# A helical minibinder on the surface of RimM

The binder covered a patch of ribosome maturation factor RimM from Slackia, made up of the N-terminal segment, neighbouring strands, a proline-bearing loop and an acidic flank. Nothing described here was made or assayed; all structures and binding effects were computed.

Target sequence: MQTWANVAVLASVQGLKGRFVAHPAHGLPFLLEPGMRVSFVPPNLDGPRHVKVRDVQHISGDDWLVSFKGVKDRTQAEALVGKFCLVDTDELPEDYEDTLYIDDVAGYAVVDENLGSIGTLTEVLDMPGQSLLSVDRDGREVLIPAVDEFILDIDDEAETILVSIPSGLLNLDSLEAVDEQGEDN

Starting binder sequence: SRRRMRAIIEEIVEELSKFPLEVLKEILEILLKEYKKSKDDPYMEEFVIELIASVLDLIEEKQ

Modelled complex:
């Protein structure tokens, strides 16, 4: 049984030759690549249910230019605007959804399996090479690297992120405060 | 998470695969109505979109 992932939406038609401005699905990088087989939802009753991606080009930000084999003119393209592009998950990198995005997890409780409640996630700071979880802990910011070693589970039903972090991460502010005050000693 | 959502979808699709084609077509019509209602709930929208794709596969297999 194939498992389908929603990876993009066709936002508008670009030009007269069957091209689209597409956006990635919420919280994902843009995953469409030439040769991928796409299924549309809602289905197009008067056209092909499946098409292959022909060309992909980044425009800027979340705007991507996409064309499909067999979608050749504006009339065909206009019938597809607003539809979601789904692909078989077997065509995607195994970890394609591991990137955390603020809109997906903002407000989740952050809980450590050993240390207990850490706080509430307020922001994912997206940096080159890694992301950081900004957690509000009683009005103070605790930064947790968003790495597999630390993030054990994300429970969307409970709105909870389970982590396993070194206790020293919680104590950095305490240690820094002691060091600053201790220097006066 | 999407992974948990897909595990739930796989269980639903396994149960739906036991129904005859005409019942699956009625289920698809229900899901399309649920899709229209889900516009303000991003989790439900994603769930219904991916479930529709799987039901379309079931329909195609039985034709």
């Amino acid at each position: 049984m194939q498992t389908w992932a929603n990876v993009a939406v066709l936002a508008s038609v670009q030009g007269l030759k069957g091209r689209f401005v597409a956006h990635p699905a919420h919280g994902l990088p843009f995953l469409l690549e030439p040769g991928m087989r796409v299924s549309f939802v809602p289905p197009n009753l008067d056209g092909p249910r499946h098409v292959k991606v022909r060309d992909v080009q980044h425009i800027s930000g979340d705007d991507w230019l996409v064309s499909f084999k067999g979608v050749k003119d504006r009339t065909q393209a206009e019938a597809l605007v607003g539809k979601f592009c789904l692909v078989d998950t077997d065509e995607l990198p195994e970890d394609y959804e591991d990137t955390l995005y603020i809109d997906d997890v903002a407000g989740y409780a952050v809980v450590d399996e050993n240390l207990g409640s850490i706080g509430t996630l307020t922001e994912v700071l997206d940096m080159p090479g890694q992301s950081l979880l900004s957690v509000d802990r009683d009005g103070r910011e605790v930064l947790i690297p968003a790495v597999d070693e630390f993030i054990l589970d994300i429970d969307d039903e409970a709105e909870t992120i389970l982590v396993s972090i070194p206790s020293g991460l919680l104590n950095l502010d305490s240690l820094e405060a002691v060091d600053e005050q201790g220097e006066d000693n | 998470s999407r992974r948990r959502m897909r595990a739930i979808i796989e269980e639903i699709v396994e149960e739906l695969s036991k129904f005859p084609l005409e019942v699956l077509k009625e289920i698809l019509e229900i899901l399309l109505k649920e899709y229209k209602k889900s516009k303000d709930d991003p989790y439900m929208e994603e769930f219904v979109i991916e479930l529709i794709a799987s039901v379309l596969d079931l329909i195609e297999e039985k034709q």

The binder had 63 residues in three helices. Helix 1 ran past target M1, T3, A5 and T89 and the acidic E97, D98 and E157. Helix 2 reached target P42 and F84, while helix 3 lay across target W4, N6, V41, L86 and R49. Every replacement below was in the binder, and each variant was compared with the parent sequence, meaning the best design up to that point.

## 1. Variant R6G

Binder R6, in helix 1, rested against target T3, A5 and T89, hydrogen-bonded to Y96 and formed a salt bridge with E97. Relative to the parent sequence, R6G was predicted to make a poorer binder. Glycine kept no steady contact. Binder R2 gained contact with target E97, but binder R3 lost its salt bridge to target D98. Removing the side chain probably cost both packing and polar interactions, and glycine also tends to destabilize helices.

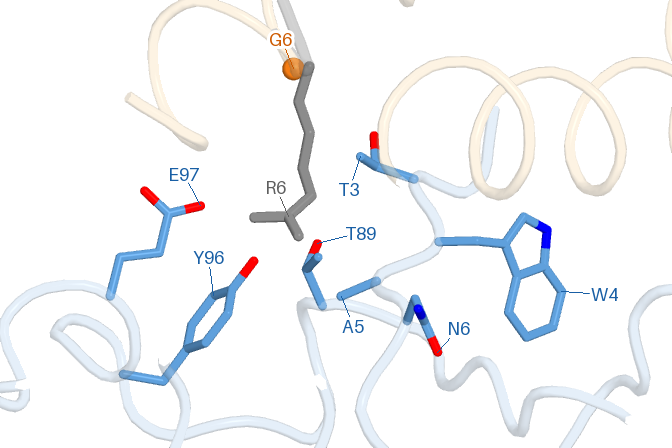
R6G near target T3, A5, T89, Y96 and E97, with the old side chain gray, the new one orange and target residues blue. The close-ups each come from a single predicted structure, whose polar contacts are dashed; some don't hold up in repeat predictions, and the text doesn't count them.

## 2. Variant R2K+E61D

Binder R2, in helix 1, hydrogen-bonded to the backbone of target H26 and leaned on target L28; binder E61, in helix 3, had no lasting contact. With R2K+E61D in place, the modelled binder plausibly bound less well. K2 kept the hydrogen bond but lay against target Y101 instead of L28, and D61 made no steady contact. The altered packing may have mattered, although neither replacement was tried alone.

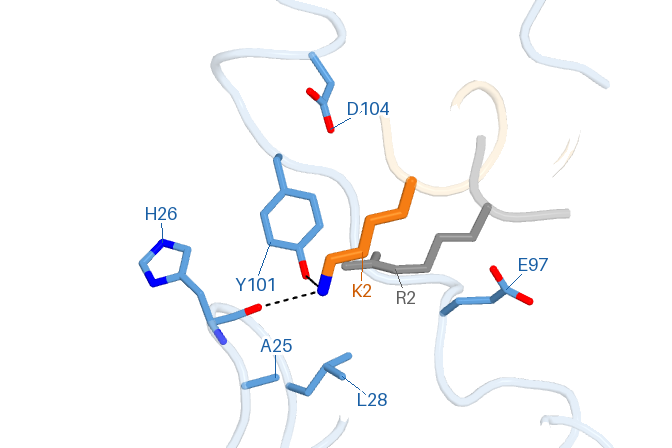
R2K near target H26, L28 and Y101.

## 3. Variant R6L

R6L put a branched hydrocarbon in place of the arginine that spanned target T3, A5, T89, Y96 and E97. This variant was predicted to engage the target far less strongly than the parent sequence. No reliable bound arrangement emerged. Leucine has neither the reach nor the polar tip of arginine, but that did not explain why it fared even worse than glycine.

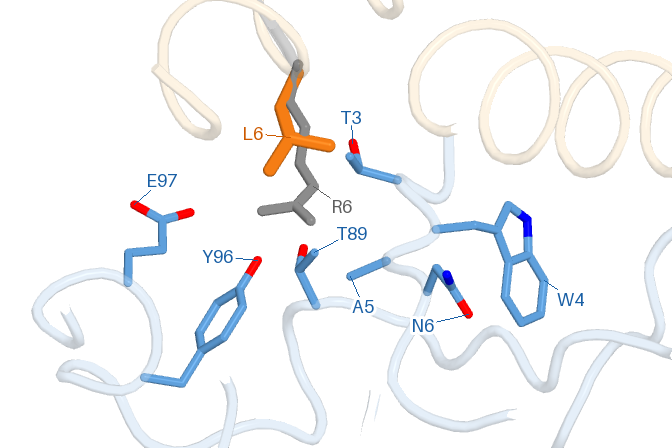
R6L near target T3, A5, T89, Y96 and E97.

## 4. Variant L56A

Binder L56, in helix 3, touched target P43 and R49 and made a backbone hydrogen bond to R49. For L56A, binding was expected to rise. Alanine retained both packing partners without the hydrogen bond, while binder L32 gained target P42 and binder I52 gained target P43. Binder E10 exchanged its hydrogen bond to target T3 for contact with M1, and binder E50 lost target A5. Trimming the leucine may have let the helices settle against the proline loop. L56A entered the parent sequence.

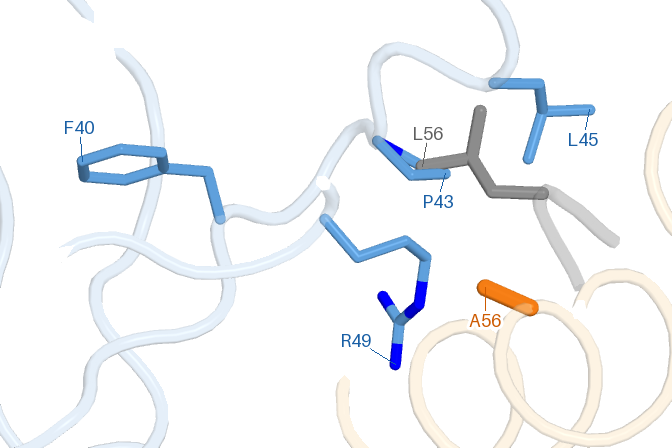
L56A near target P43, L45 and R49.

## 5. Variant R6K+Y43F

Binder R6 now lay on target T3 and hydrogen-bonded to Y96, while binder Y43, in helix 3, only grazed target D104. The prediction for R6K+Y43F was a probable impairment. K6 merely brushed target W4, Y96 and E97, and F43 had no steady partner. Lysine preserved the charge but may have been a poor substitute for the broad guanidinium group; the pairing left its share of the loss uncertain.

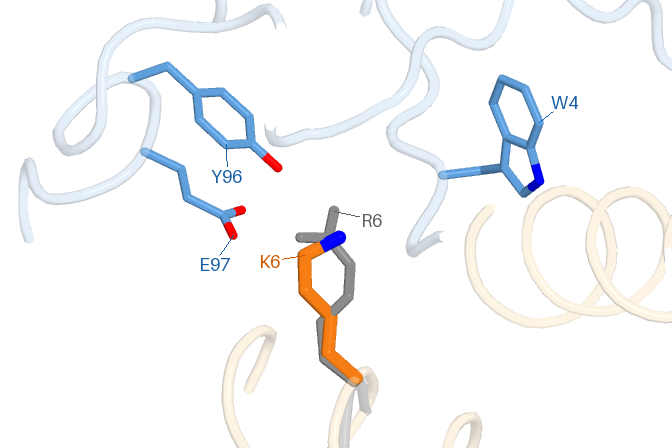
R6K near target W4, Y96 and E97, with the old binder laid onto the new pose.

## 6. Variant A53W+E60A

In helix 3, binder A53 sat against target W4, and binder E60 formed a salt bridge with target R49. Given A53W+E60A, predicted binding dropped sharply. The variant could not be placed on the target with confidence. A bulky indole may not have fitted where a methyl group had sat, and alanine at 60 could not pair with arginine. Either change, or both, could have been responsible.

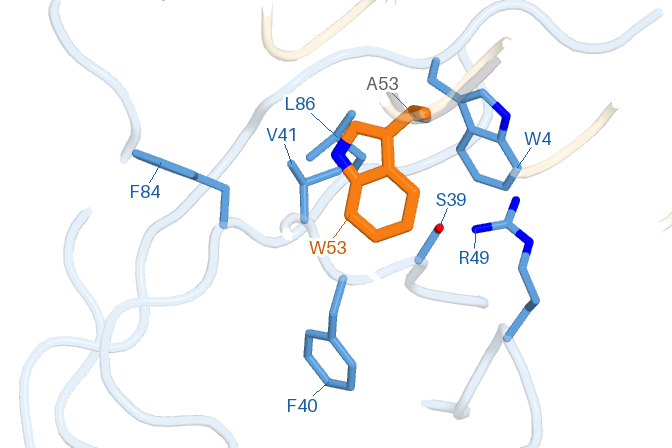
A53W near target W4, V41, F84 and L86, with the variant laid onto the earlier design's pose.

## 7. Variant A53G+A56V

Binder A53 touched target W4, and binder A56 touched target P43 and R49. Compared with the parent sequence, A53G+A56V gave a poorer predicted binder. G53 only skimmed target W4, V41 and L86, and V56 kept P43 alone. Some contacts appeared elsewhere, but binder I52 lost target P43 and binder D57 lost its salt bridge to target R49. Both glycine and β-branched valine suit helices less well than alanine, so either could have disturbed the seating of helix 3.

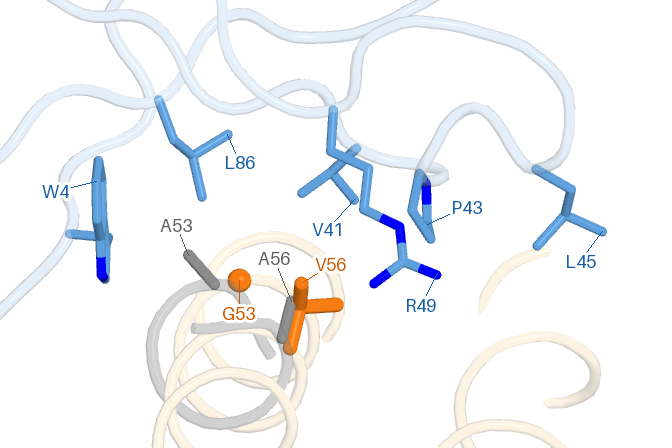
A53G+A56V near target W4, V41, P43 and R49.

## 8. Variant A56I

A56I enlarged the methyl group that faced target P43 and R49. With isoleucine there, the computed binding was plausibly worse. I56 reached the same partners, but the contacts of binder L32 with target P42 and binder I52 with target P43 disappeared. Both had arrived with L56A, suggesting that branched bulk at 56 held the neighbouring side chains off the proline loop.

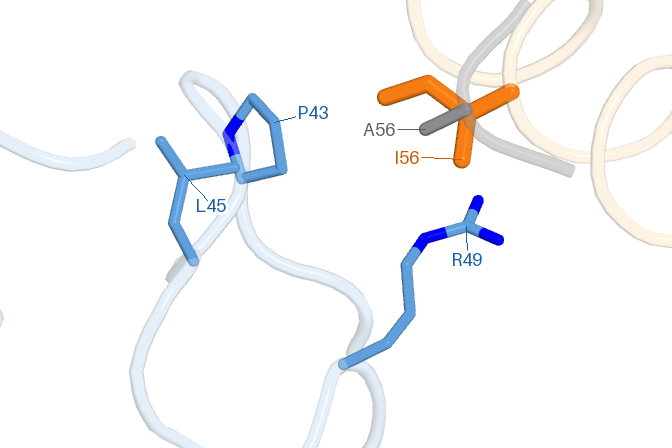
A56I near target P43, L45 and R49.

## 9. Variant I49E+A53N

Binder I49, in helix 3, nestled among target N6, V41, F84 and L86, one turn from binder A53 on target W4. The I49E+A53N variant was predicted to engage the target much more weakly than the parent sequence. It yielded no dependable complex. Burying a carboxylate and an amide against this largely nonpolar surface would probably carry a heavy desolvation cost, though their separate effects were unknown.

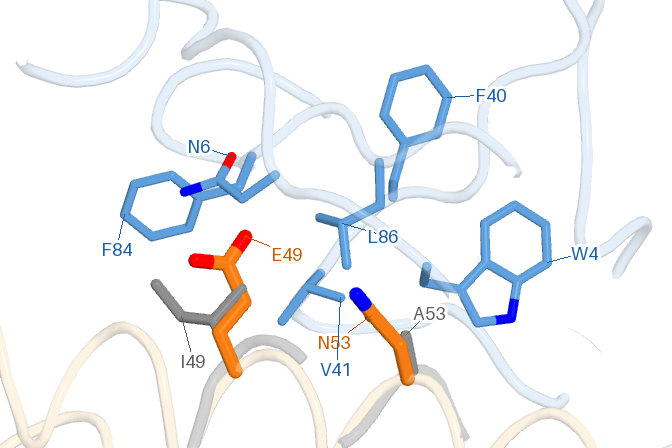
I49E+A53N near target W4, V41, F84 and L86, with the variant laid onto the earlier design's pose.

## 10. Variant R3Q+E45D

Binder R3, in helix 1, formed a salt bridge with target D98, and binder E45, in helix 3, lightly touched target F84. For R3Q+E45D, binding was expected to fall. Neither new residue held a steady contact, although binder E10, Y35 and E50 gained some. Losing a positive charge beside the acidic flank was a plausible cause, but the shorter side chain at 45 could also have contributed.

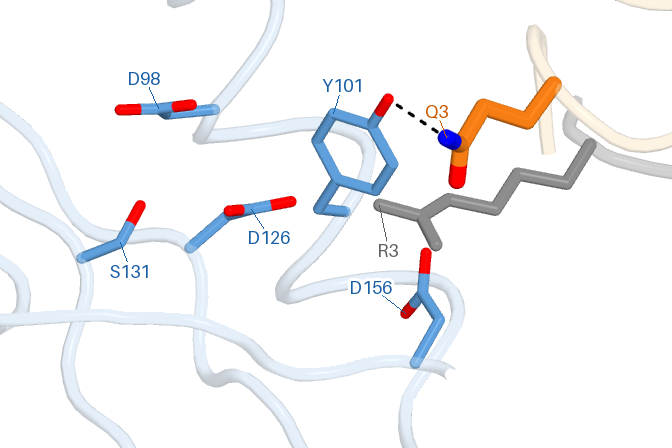
R3Q near target D98, Y101 and D156.

## 11. Variant A56E

A56E placed an acidic side chain where alanine met target P43 and R49. The predicted effect was a probable wash. E56 kept both partners and added a salt bridge to R49. Binder Y35, E45 and E50 gained packing, whereas binder L32 and I52 again lost the target prolines. The new interactions may have offset the cost of a larger residue, and the parent sequence kept alanine.

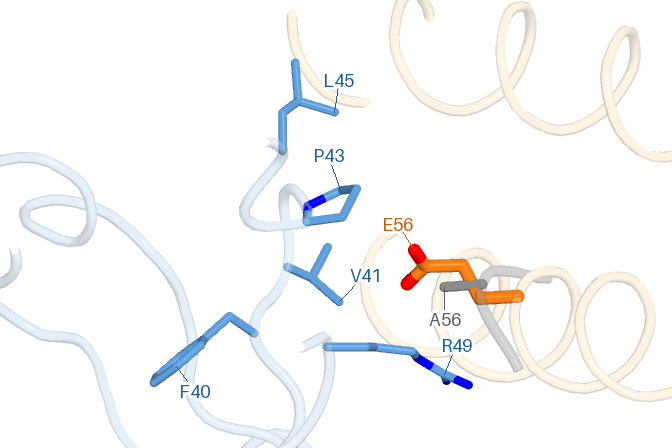
A56E near target P43, L45 and R49.

## 12. Variant Y43F+E46D

In helix 3, binder Y43 made marginal contact with target D104, and binder E46 hydrogen-bonded to target N6. With Y43F+E46D, modelled binding rose. F43 had no steady contact, and D46 preserved the hydrogen bond. New packing joined binder Y35 to target P42, binder P42 to target H26, and binder E50 to target A5. The shorter aspartate may have drawn helix 3 closer, but neither replacement was isolated, and Y43F had earlier appeared in a variant that fared worse. Both were carried forward.

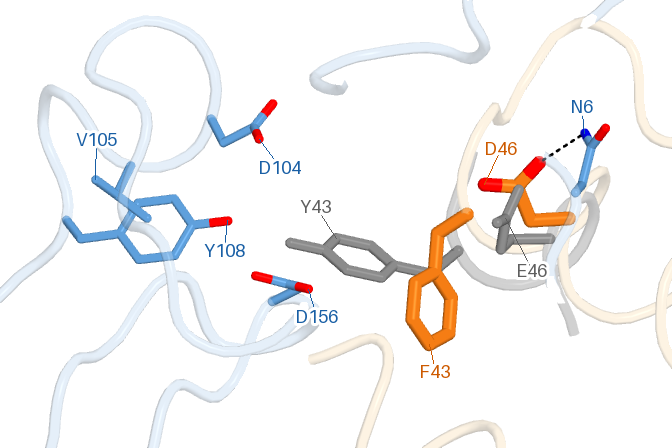
Y43F+E46D near target N6, D104 and Y108.

## 13. Variant R4E

Binder R4, in helix 1, just reached target D156. Relative to the parent sequence, R4E made a poorer binder in the prediction. E4 grazed target E157, and binder E10 lost target M1. Little direct contact had been at stake at position 4, so the likelier explanation was electrostatic: a negative charge now faced an acidic loop.

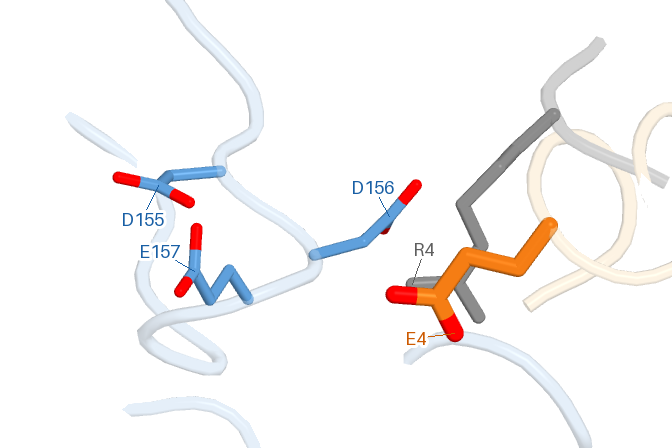
R4E near target D155, D156 and E157.

## 14. Variant L28H+E45H

Binder L28, in helix 2, lay against target L45, while binder E45 was at the edge of contact with target F84. With L28H+E45H in place, the modelled binder plausibly bound better. H28 touched both target P43 and L45, H45 rested on target F84, and binder R4 gained contact with target E157. Flat imidazole rings can lie against proline and aromatic side chains while tolerating partial exposure, which may have suited these positions. The credit could not be divided, and both replacements joined the parent sequence.

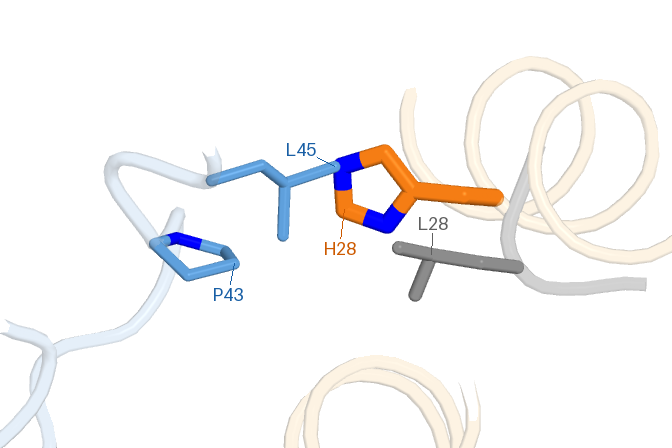
L28H near target P43 and L45.

## 15. Variant R6S

In the updated parent sequence, binder R6 lay across target T3, A5 and T89. The R6S variant was predicted to engage the target less strongly. Serine scarcely reached T3. Binder R3 gained a salt bridge to target E97, but binder S1 lost its backbone hydrogen bond to target D156, and binder R4 lost target D156 and E157. A short polar side chain apparently could not fill the site, and the start of helix 1 may have shifted as a result.

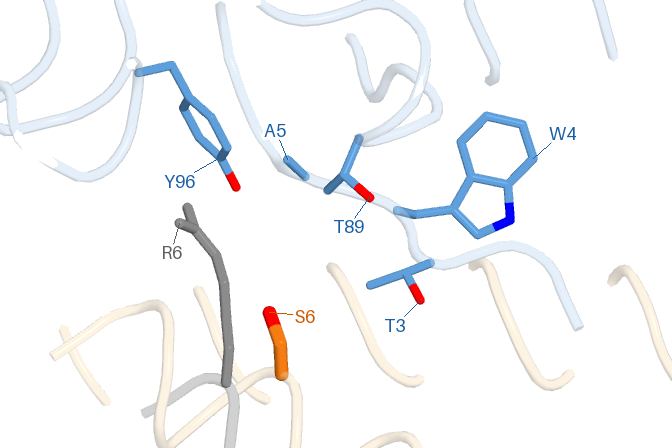
R6S near target T3, A5 and T89.

## 16. Variant M5I+R6K

Binder M5, in helix 1, had no persistent target contact, while its neighbour R6 rested on target T3, A5 and T89. For M5I+R6K, binding was expected to fall. I5 remained without a steady partner; K6 kept the packing and added a hydrogen bond to target Y96. Binder R2 and R3 gained contacts with target E97, but binder S1 and R4 again lost the D156–E157 loop. The lysine's own contacts did not explain the outcome, which may have reflected that distant loss or the effect of isoleucine on the helix.

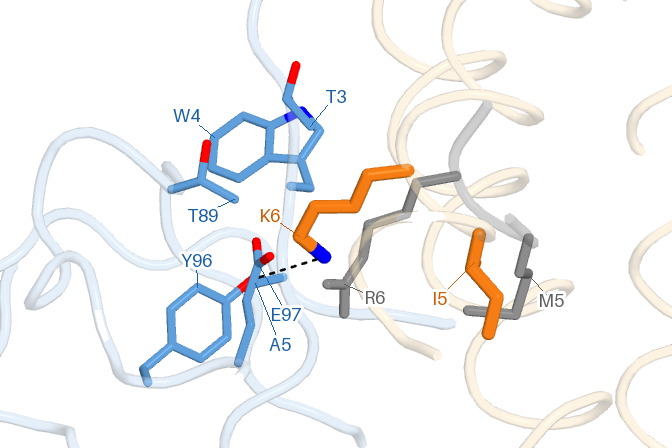
M5I+R6K near target T3, A5, T89 and Y96.

## What the predictions favored on RimM

The best design was variant 14, which carried L28H+Y43F+E45H+E46D+L56A. It was predicted to bind far better than the starting design, with a confidently modelled interface.

Final binder sequence: SRRRMRAIIEEIVEELSKFPLEVLKEIHEILLKEYKKSKDDPFMHDFVIELIASVADLIEEKQ

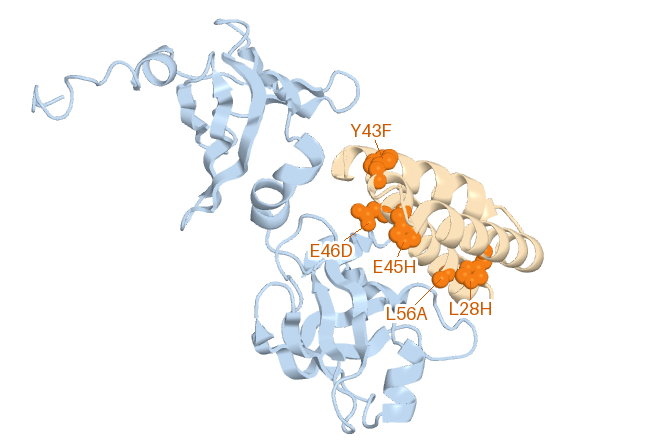
The whole final complex, with the target pale blue, the binder pale orange and side chains that differ from the start shown as orange spheres.

The predictions favored a close, nonpolar fit along helix 3: binder I49 on target V41, F84 and L86, binder A53 on target W4, and binder A56 beside target P43. Alanine at 56 appeared to let binder L32 and I52 reach the proline loop; glutamate was tolerated there, whereas branched hydrophobic residues fared worse. Variants with polar residues at 49 and 53, or with tryptophan or glycine at 53, also did worse, though always as paired replacements.

Around this core, the favored design had histidines at binder 28 and 45, against target P43, L45 and F84, and aspartate at 46 bonded to target N6, introduced together with F43. Binder D57 and E60 supplied acidic partners for target R49.

On helix 1, the predictions favored arginine. No variant that replaced binder R6 matched its parent sequence, even with lysine. Binder R4 suited the acidic D156–E157 loop, where charge reversal was disfavored, and paired replacements gave weaker support for keeping binder R2 and R3. Overall, the modelled surface favored long basic side chains along its acidic flank and little bulk where helix 3 passed closest.